Engineer: The target is a bacterial EfeO-type cupredoxin-like domain-containing protein, with this sequence: MKNIFFSLALASGLIGTVAPQVSAKPKVQTARVVIDGSYKPESVTLKAGIPATLSFTLKSDSGCGNTVVIPALKKTLALKVGQTKTVSFTPKKNQTLAFQCPMQMLNGKVVAR

The starting design is an 85-residue minibinder: SEKKRIKREIRRKRDFIKALLAKYKRLKREPDDSEKRRSLIKLIKAQLKKDAKQLKELLALLEGDDYDAGAALALIREVEAEIAN

The two are predicted to dock like this:
Amino acid sequence: MKNIFFSLALASGLIGTVAPQVSAKPKVQTARVVIDGSYKPESVTLKAGIPATLSFTLKSDSGCGNTVVIPALKKTLALKVGQTKTVSFTPKKNQTLAFQCPMQMLNGKVVAR
Amino acid sequence: SEKKRIKREIRRKRDFIKALLAKYKRLKREPDDSEKRRSLIKLIKAQLKKDAKQLKELLALLEGDDYDAGAALALIREVEAEIAN
Repeated sequence: MKNIFFSLALASGLIGTVAPQVSAKPKVQTARVVIDGSYKPESVTLKAGIPATLSFTLKSDSGCGNTVVIPALKKTLALKVGQTKTVSFTPKKNQTLAFQCPMQMLNGKVVAR
Repeated sequence: SEKKRIKREIRRKRDFIKALLAKYKRLKREPDDSEKRRSLIKLIKAQLKKDAKQLKELLALLEGDDYDAGAALALIREVEAEIAN
């Protein structure tokens, strides 16, 4: 009798309690911008409230694209050809965040929804 | 494919220099006397010097090629004239 009760309790407890109580922690969302004479893409959509990692990869040294200025984050990224650098932040609902070269010849944005 | 890539880089560099030179000329003509404007003009001037040098270097990679460098050389001379005293 004792062994039958233990077996039934284990089966019920594992299925019923684990799935609903294990909430997935918020995942880090990622997005990539390639700099090759322009930003590709020029507009990045991210989810508000979820930590984000935004990467910039310089593919060619043409113009001012080797430097990315993100005024709202007080960040300036200097890149060599082939280099990737990242920024991390949590977008706020309805935030628009600019990223641009120092001469404002290249302009991009993050849109948080 | 290497020479085609260099020719694409030359075209992109020329297009950027033209746009940046146009911005330089416009900013210099504006009556705005702000420190932000003056700093931007200095930054653009330094960038035009760098870009003209890089365009010369790209053209040197095509030495012996039938590439017509006339428009690129004219643009370099225009940049050098505009940023000189």

How does it sit?

Analyst: All structures and binding effects here are model predictions, not experimental findings. The binder lays two helices against the target's loops. From helix 1, F16 rests on target G63, C64 and M105, and L20 on M103 and M105. From helix 2, L40, I44 and Q47 gather around target M103. Binder K23 and Q47 hydrogen-bond to the backbones of M103 and G63, respectively. R12 forms a salt bridge with target D36 and a hydrogen bond with S62, while Q54 hydrogen-bonds to target D61.

Engineer: What happens when the binder takes K23R, L43M and D51G together?

Analyst: Besides K23's backbone bond, these positions make only light contact: L43 with target P102 and M103, D51 with G63. The mutant is predicted to bind far worse, and no reliable bound arrangement emerges. Glycine may loosen helix 2, or arginine may fit poorly, but the changes can't be separated. The starting design remains the parent sequence.

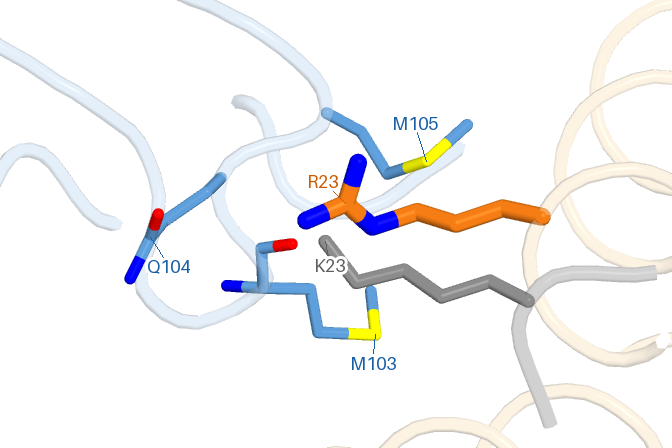
K23R near target M103, Q104 and M105, with the old side chain gray, the new one orange and target residues blue. Throughout, dashed lines are the polar contacts of just the one model drawn; the description keeps to bonds found in a majority of the models.

Engineer: What about D65S?

Analyst: Binder D65 lies in a loop and makes no lasting contact with the target. Predicted binding is essentially unchanged. Serine doesn't engage the target either, which probably explains the indifference, and the change isn't kept.

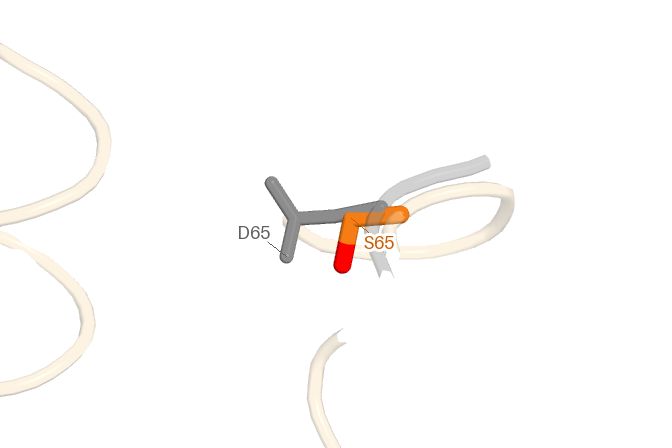
D65S, with no target residue close enough to draw.

Engineer: And L61K, on helix 2?

Analyst: Binder L61 is also outside the interface. The mutant is expected to bind about as well as the parent sequence. Lysine adds a positive charge but finds no target partner, and the parent sequence stays.

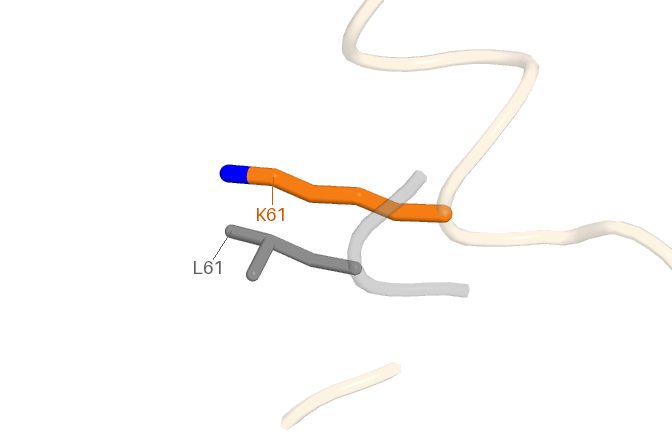
L61K, with no target residue near enough to show.

Engineer: How does the combination of K13V, I44M and D51T fare?

Analyst: Binder K13 grazes target D61, S62 and G63, I44 lies against M103, and D51 brushes G63. These changes are predicted to boost binding, and all three enter the parent sequence. M44 still presses on M103, V13 only skims S62, and T51 has no stable contact. Binder E9 also gains a hydrogen bond to S62. Flexible methionine may mold better around M103, and removing aspartate may ease repulsion from target D61, though this mutant isolates neither effect.

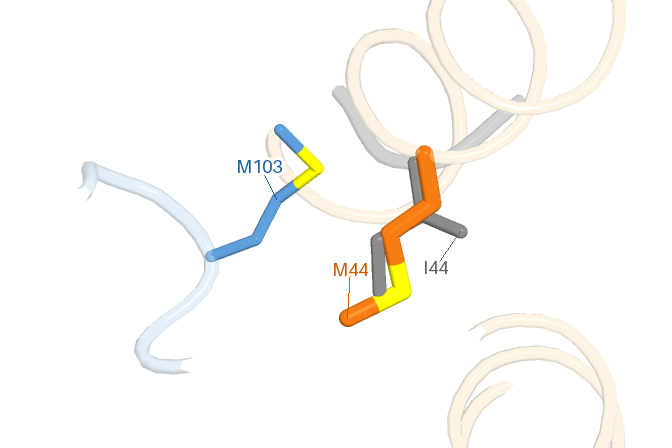
I44M beside target M103.

Engineer: From there, what do E9K, V13I and K50E do?

Analyst: In the parent sequence, E9 hydrogen-bonds to target S62, V13 skims it, and K50 forms a salt bridge with target D61. The result is expected to be a much weaker binder and is set aside. K9 and E50 have no lasting contacts, while I13 still only grazes S62. Elsewhere, binder K23 gains packing on M105 and L43 loses its packing on M103. Putting a negative charge where lysine paired with D61 is a plausible cause, though the other changes may contribute.

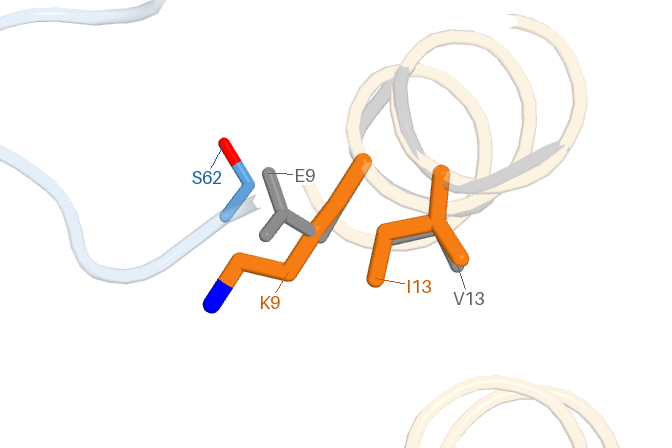
E9K and V13I near target S62.

Engineer: Suppose the changes are A19G, L40E and Q54R.

Analyst: Binder A19 lightly touches target M105, L40 leans on M103, and Q54 bonds to the backbone of D61. Together they are predicted to diminish binding sharply, so none is retained. The model can't place this mutant with confidence. Glutamate would put a charge against a greasy methionine, and glycine tends to destabilize helices, but no single change can be blamed.

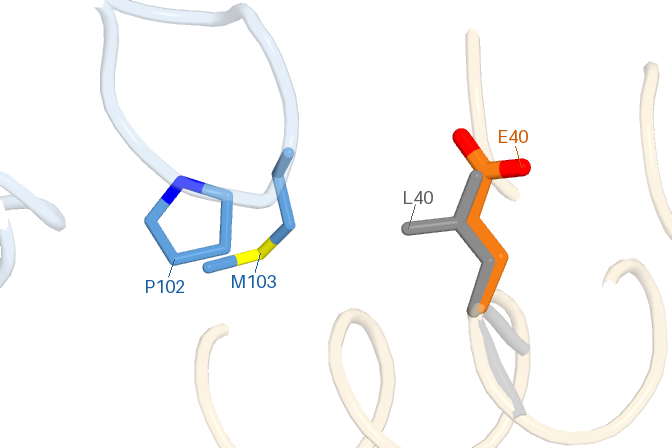
L40E overlaid on the earlier pose, by target P102 and M103.

Engineer: What if L40E comes with E9I and F16Y?

Analyst: That alters L40's contact with target M103, E9's bond to S62 and F16's seat on G63, C64 and M105. This mutant is predicted to bind much worse and is dropped. Its placement is uncertain. Tyrosine's hydroxyl might be hard to accommodate, but with L40E and E9I present, that is only a guess.

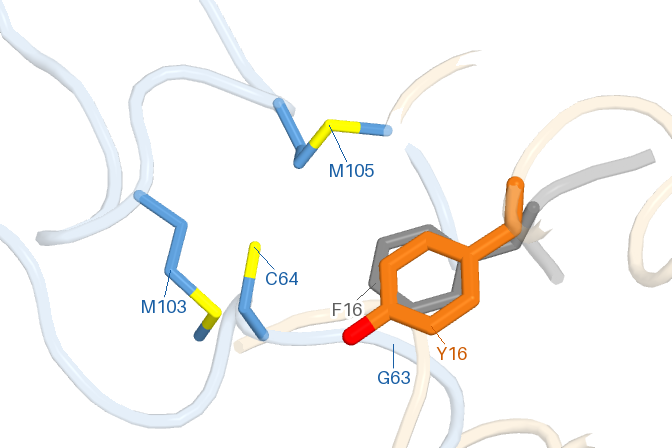
F16Y overlaid on the earlier pose, among target G63, C64, M103 and M105.

Engineer: What does Q47K do alone?

Analyst: Binder Q47 hydrogen-bonds to the backbone of target G63 while nestling against C64 and M103. Lysine here is predicted to diminish binding greatly, leaving no trustworthy pose. A neutral amide can satisfy a backbone group in close quarters, whereas a charged amine is costly to shield from water. That is the likely problem, and Q47 stays.

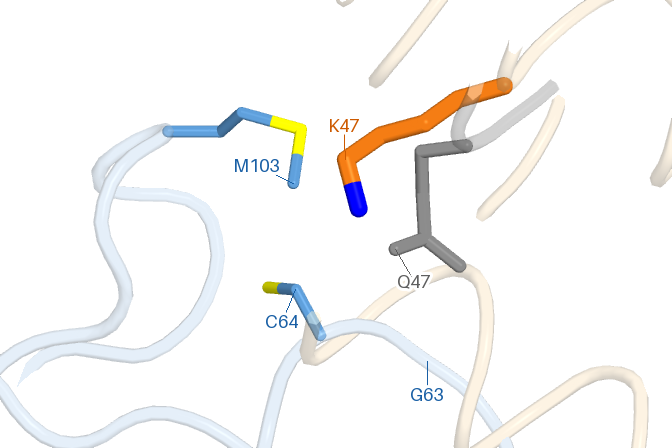
Q47K overlaid on the earlier pose, by target G63, C64 and M103.

Engineer: How about E9S, L20F and L40Y?

Analyst: E9 bonds to target S62, L20 touches both M103 and M105, and L40 meets M103. The mutant is expected to be a far weaker binder and isn't adopted. With no dependable pose, I can only suggest that two aromatic rings crowd the space where leucines fit around the methionines. E9S may also play a part.

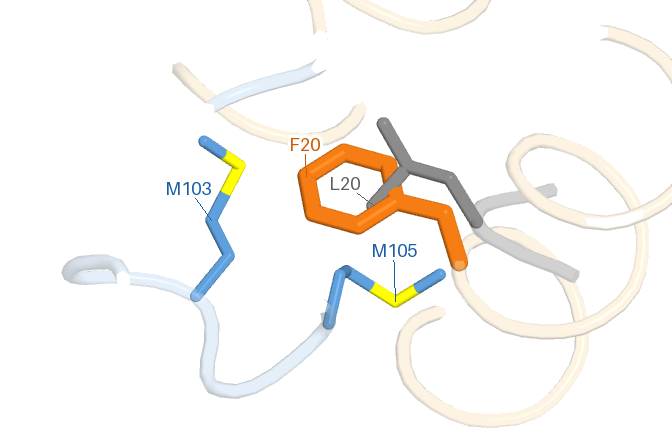
L20F overlaid on the earlier pose, next to target M103 and M105.

Engineer: And K50L by itself?

Analyst: Binder K50 supplies the salt bridge to target D61. With leucine, the design is predicted to bind worse, so K50 is kept. L50 makes no persistent contact. The lost charge pair is the likely reason, which also fits the larger predicted drop in the mutant containing K50E.

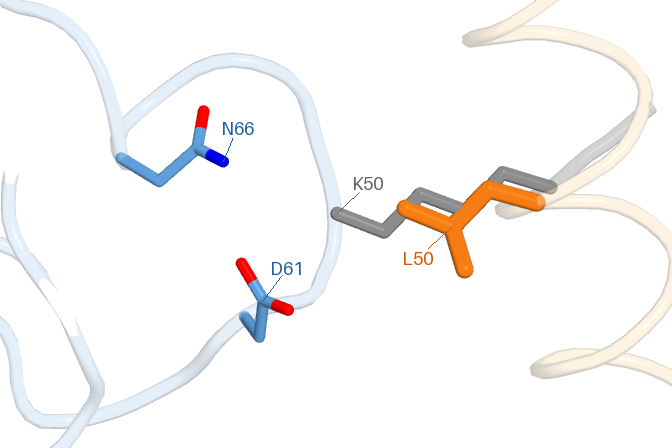
K50L near target D61 and N66.

Engineer: What comes of A69P?

Analyst: Binder A69 is in helix 3, with no regular target contact. The change is predicted to leave binding about the same. P69 stays off the target too. Proline often disrupts helices, but any local effect apparently doesn't reach the interface. The parent sequence keeps alanine.

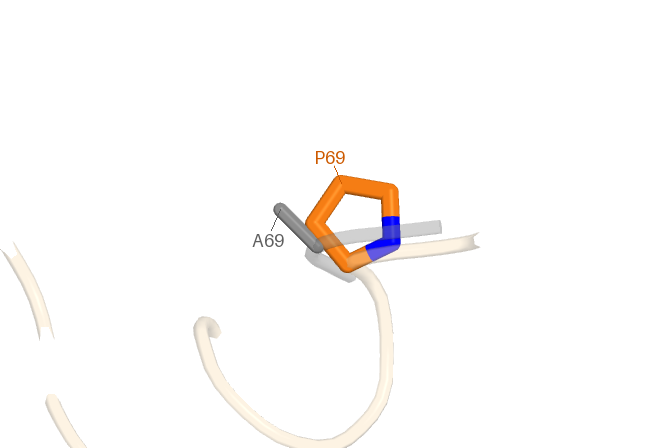
A69P, with no target residue within drawing range.

Engineer: What about F16N?

Analyst: The binder's F16 ring covers target G63, C64 and M105. A much weaker binder is expected, and the model finds no convincing way to dock it. Small, polar asparagine probably can't replace that broad nonpolar surface. This single change shows that the predictions depend heavily on F16, which stays.

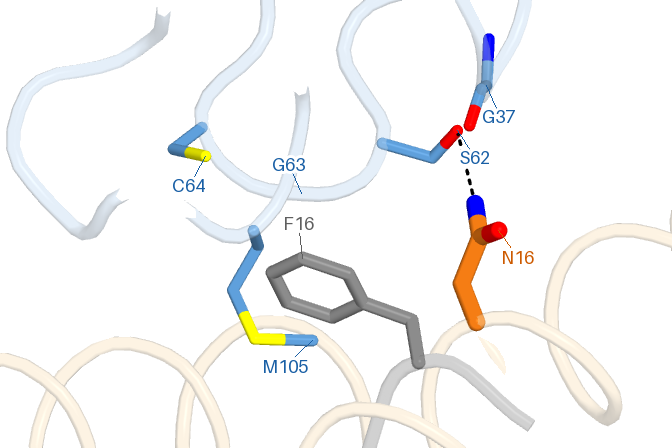
F16N among target G37, S62, G63, C64 and M105.

Engineer: And if P31G and K36P accompany Q47K?

Analyst: Binder P31, in a loop, and K36, in helix 2, have no sustained target contacts, while Q47 engages G63, C64 and M103. The mutant is predicted to bind far worse and is discarded. Its pose is unresolved. Q47K alone has a similar effect, so this says little about the other two changes.

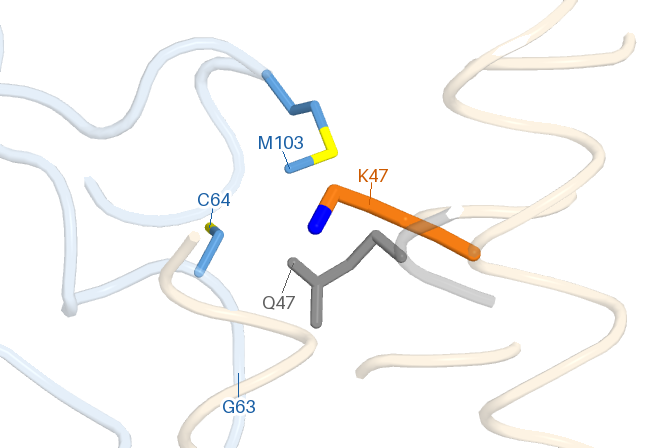
Q47K from this mutant, overlaid on the earlier pose by target G63, C64 and M103.

Engineer: How do F16P, L20F and L43Q turn out?

Analyst: F16 and L20 cover the patch formed by target G63, C64, M103 and M105, and L43 sits against P102 and M103. The set is predicted to diminish binding severely and isn't carried forward. No credible pose remains. Proline removes the ring and may kink helix 1, phenylalanine adds bulk, and glutamine makes a nonpolar contact polar. Any of these could contribute.

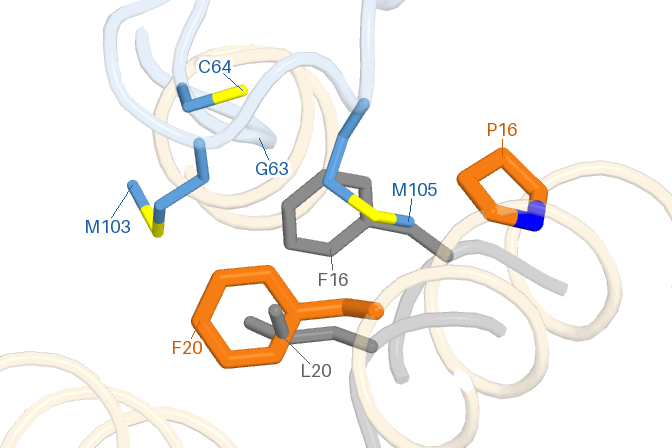
F16P and L20F overlaid on the earlier pose, facing target G63, C64, M103 and M105.

Engineer: What does R12H do?

Analyst: Binder R12 forms a salt bridge with target D36, hydrogen-bonds to its backbone, and lies against D36 and G37. Predicted binding hardly shifts, and the parent sequence stands. Yet H12 holds none of those contacts, so the contacts don't explain the result. Perhaps exposure to water makes this salt bridge worth little.

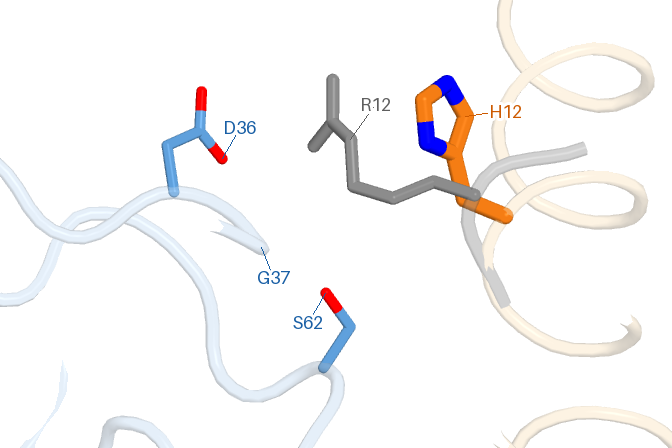
R12H near target D36, G37 and S62.

Engineer: And V13K?

Analyst: Binder V13 only skims target S62, and this change restores the starting residue. The mutant is predicted to bind better and becomes the parent sequence. K13 now hydrogen-bonds to S62, E9 loses its bond there, and K23 gains packing on M105. Lysine's length and amine probably suit this polar edge, and it favors helices more than valine does. That suggests the earlier gain came despite K13V.

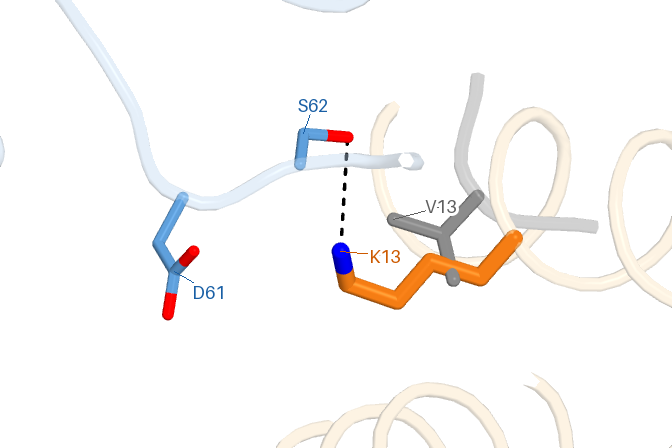
V13K beside target D61 and S62.

Engineer: Which design comes out best overall?

Analyst: That one, which differs from the start only by I44M and D51T. It is predicted to bind far better than the start, with a confidently modelled interface, though the two changes' shares are unknown. Its sequence is: SEKKRIKREIRRKRDFIKALLAKYKRLKREPDDSEKRRSLIKLMKAQLKKTAKQLKELLALLEGDDYDAGAALALIREVEAEIAN

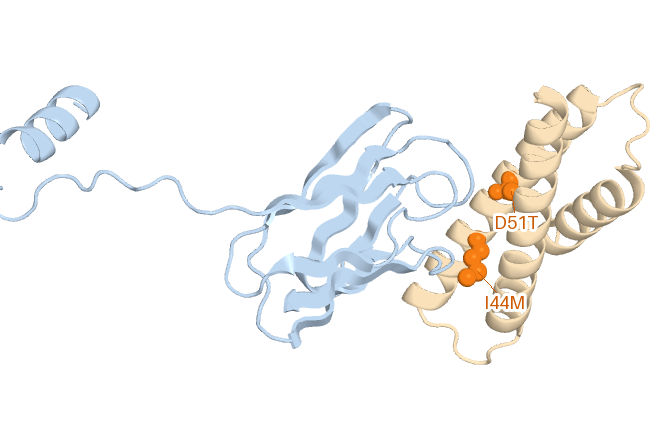
The final complex, with the target pale blue, the binder pale orange and side chains that differ from the start as orange spheres.

Engineer: So what does this target want from a binder?

Analyst: The predictions favor nonpolar cover for target M103 and M105, from binder F16, L20, L40 and M44, with K23 alongside. They favor neutral Q47 bonding to the G63 backbone, positive K50 pairing with target D61, and lysine over valine at 13, reaching S62. Q54 adds a bond to D61's backbone, and T51 is favored in company with M44. Binder positions 12, 61, 65 and 69 tolerate the changes tried.

The clearest things to avoid are a small polar residue at 16, lysine at 47 and loss of the positive charge at 50. Aromatic bulk at 20 or 40, glutamate at 40 and glycine within the contacting helices also look unfavorable, but that evidence comes only from combined changes.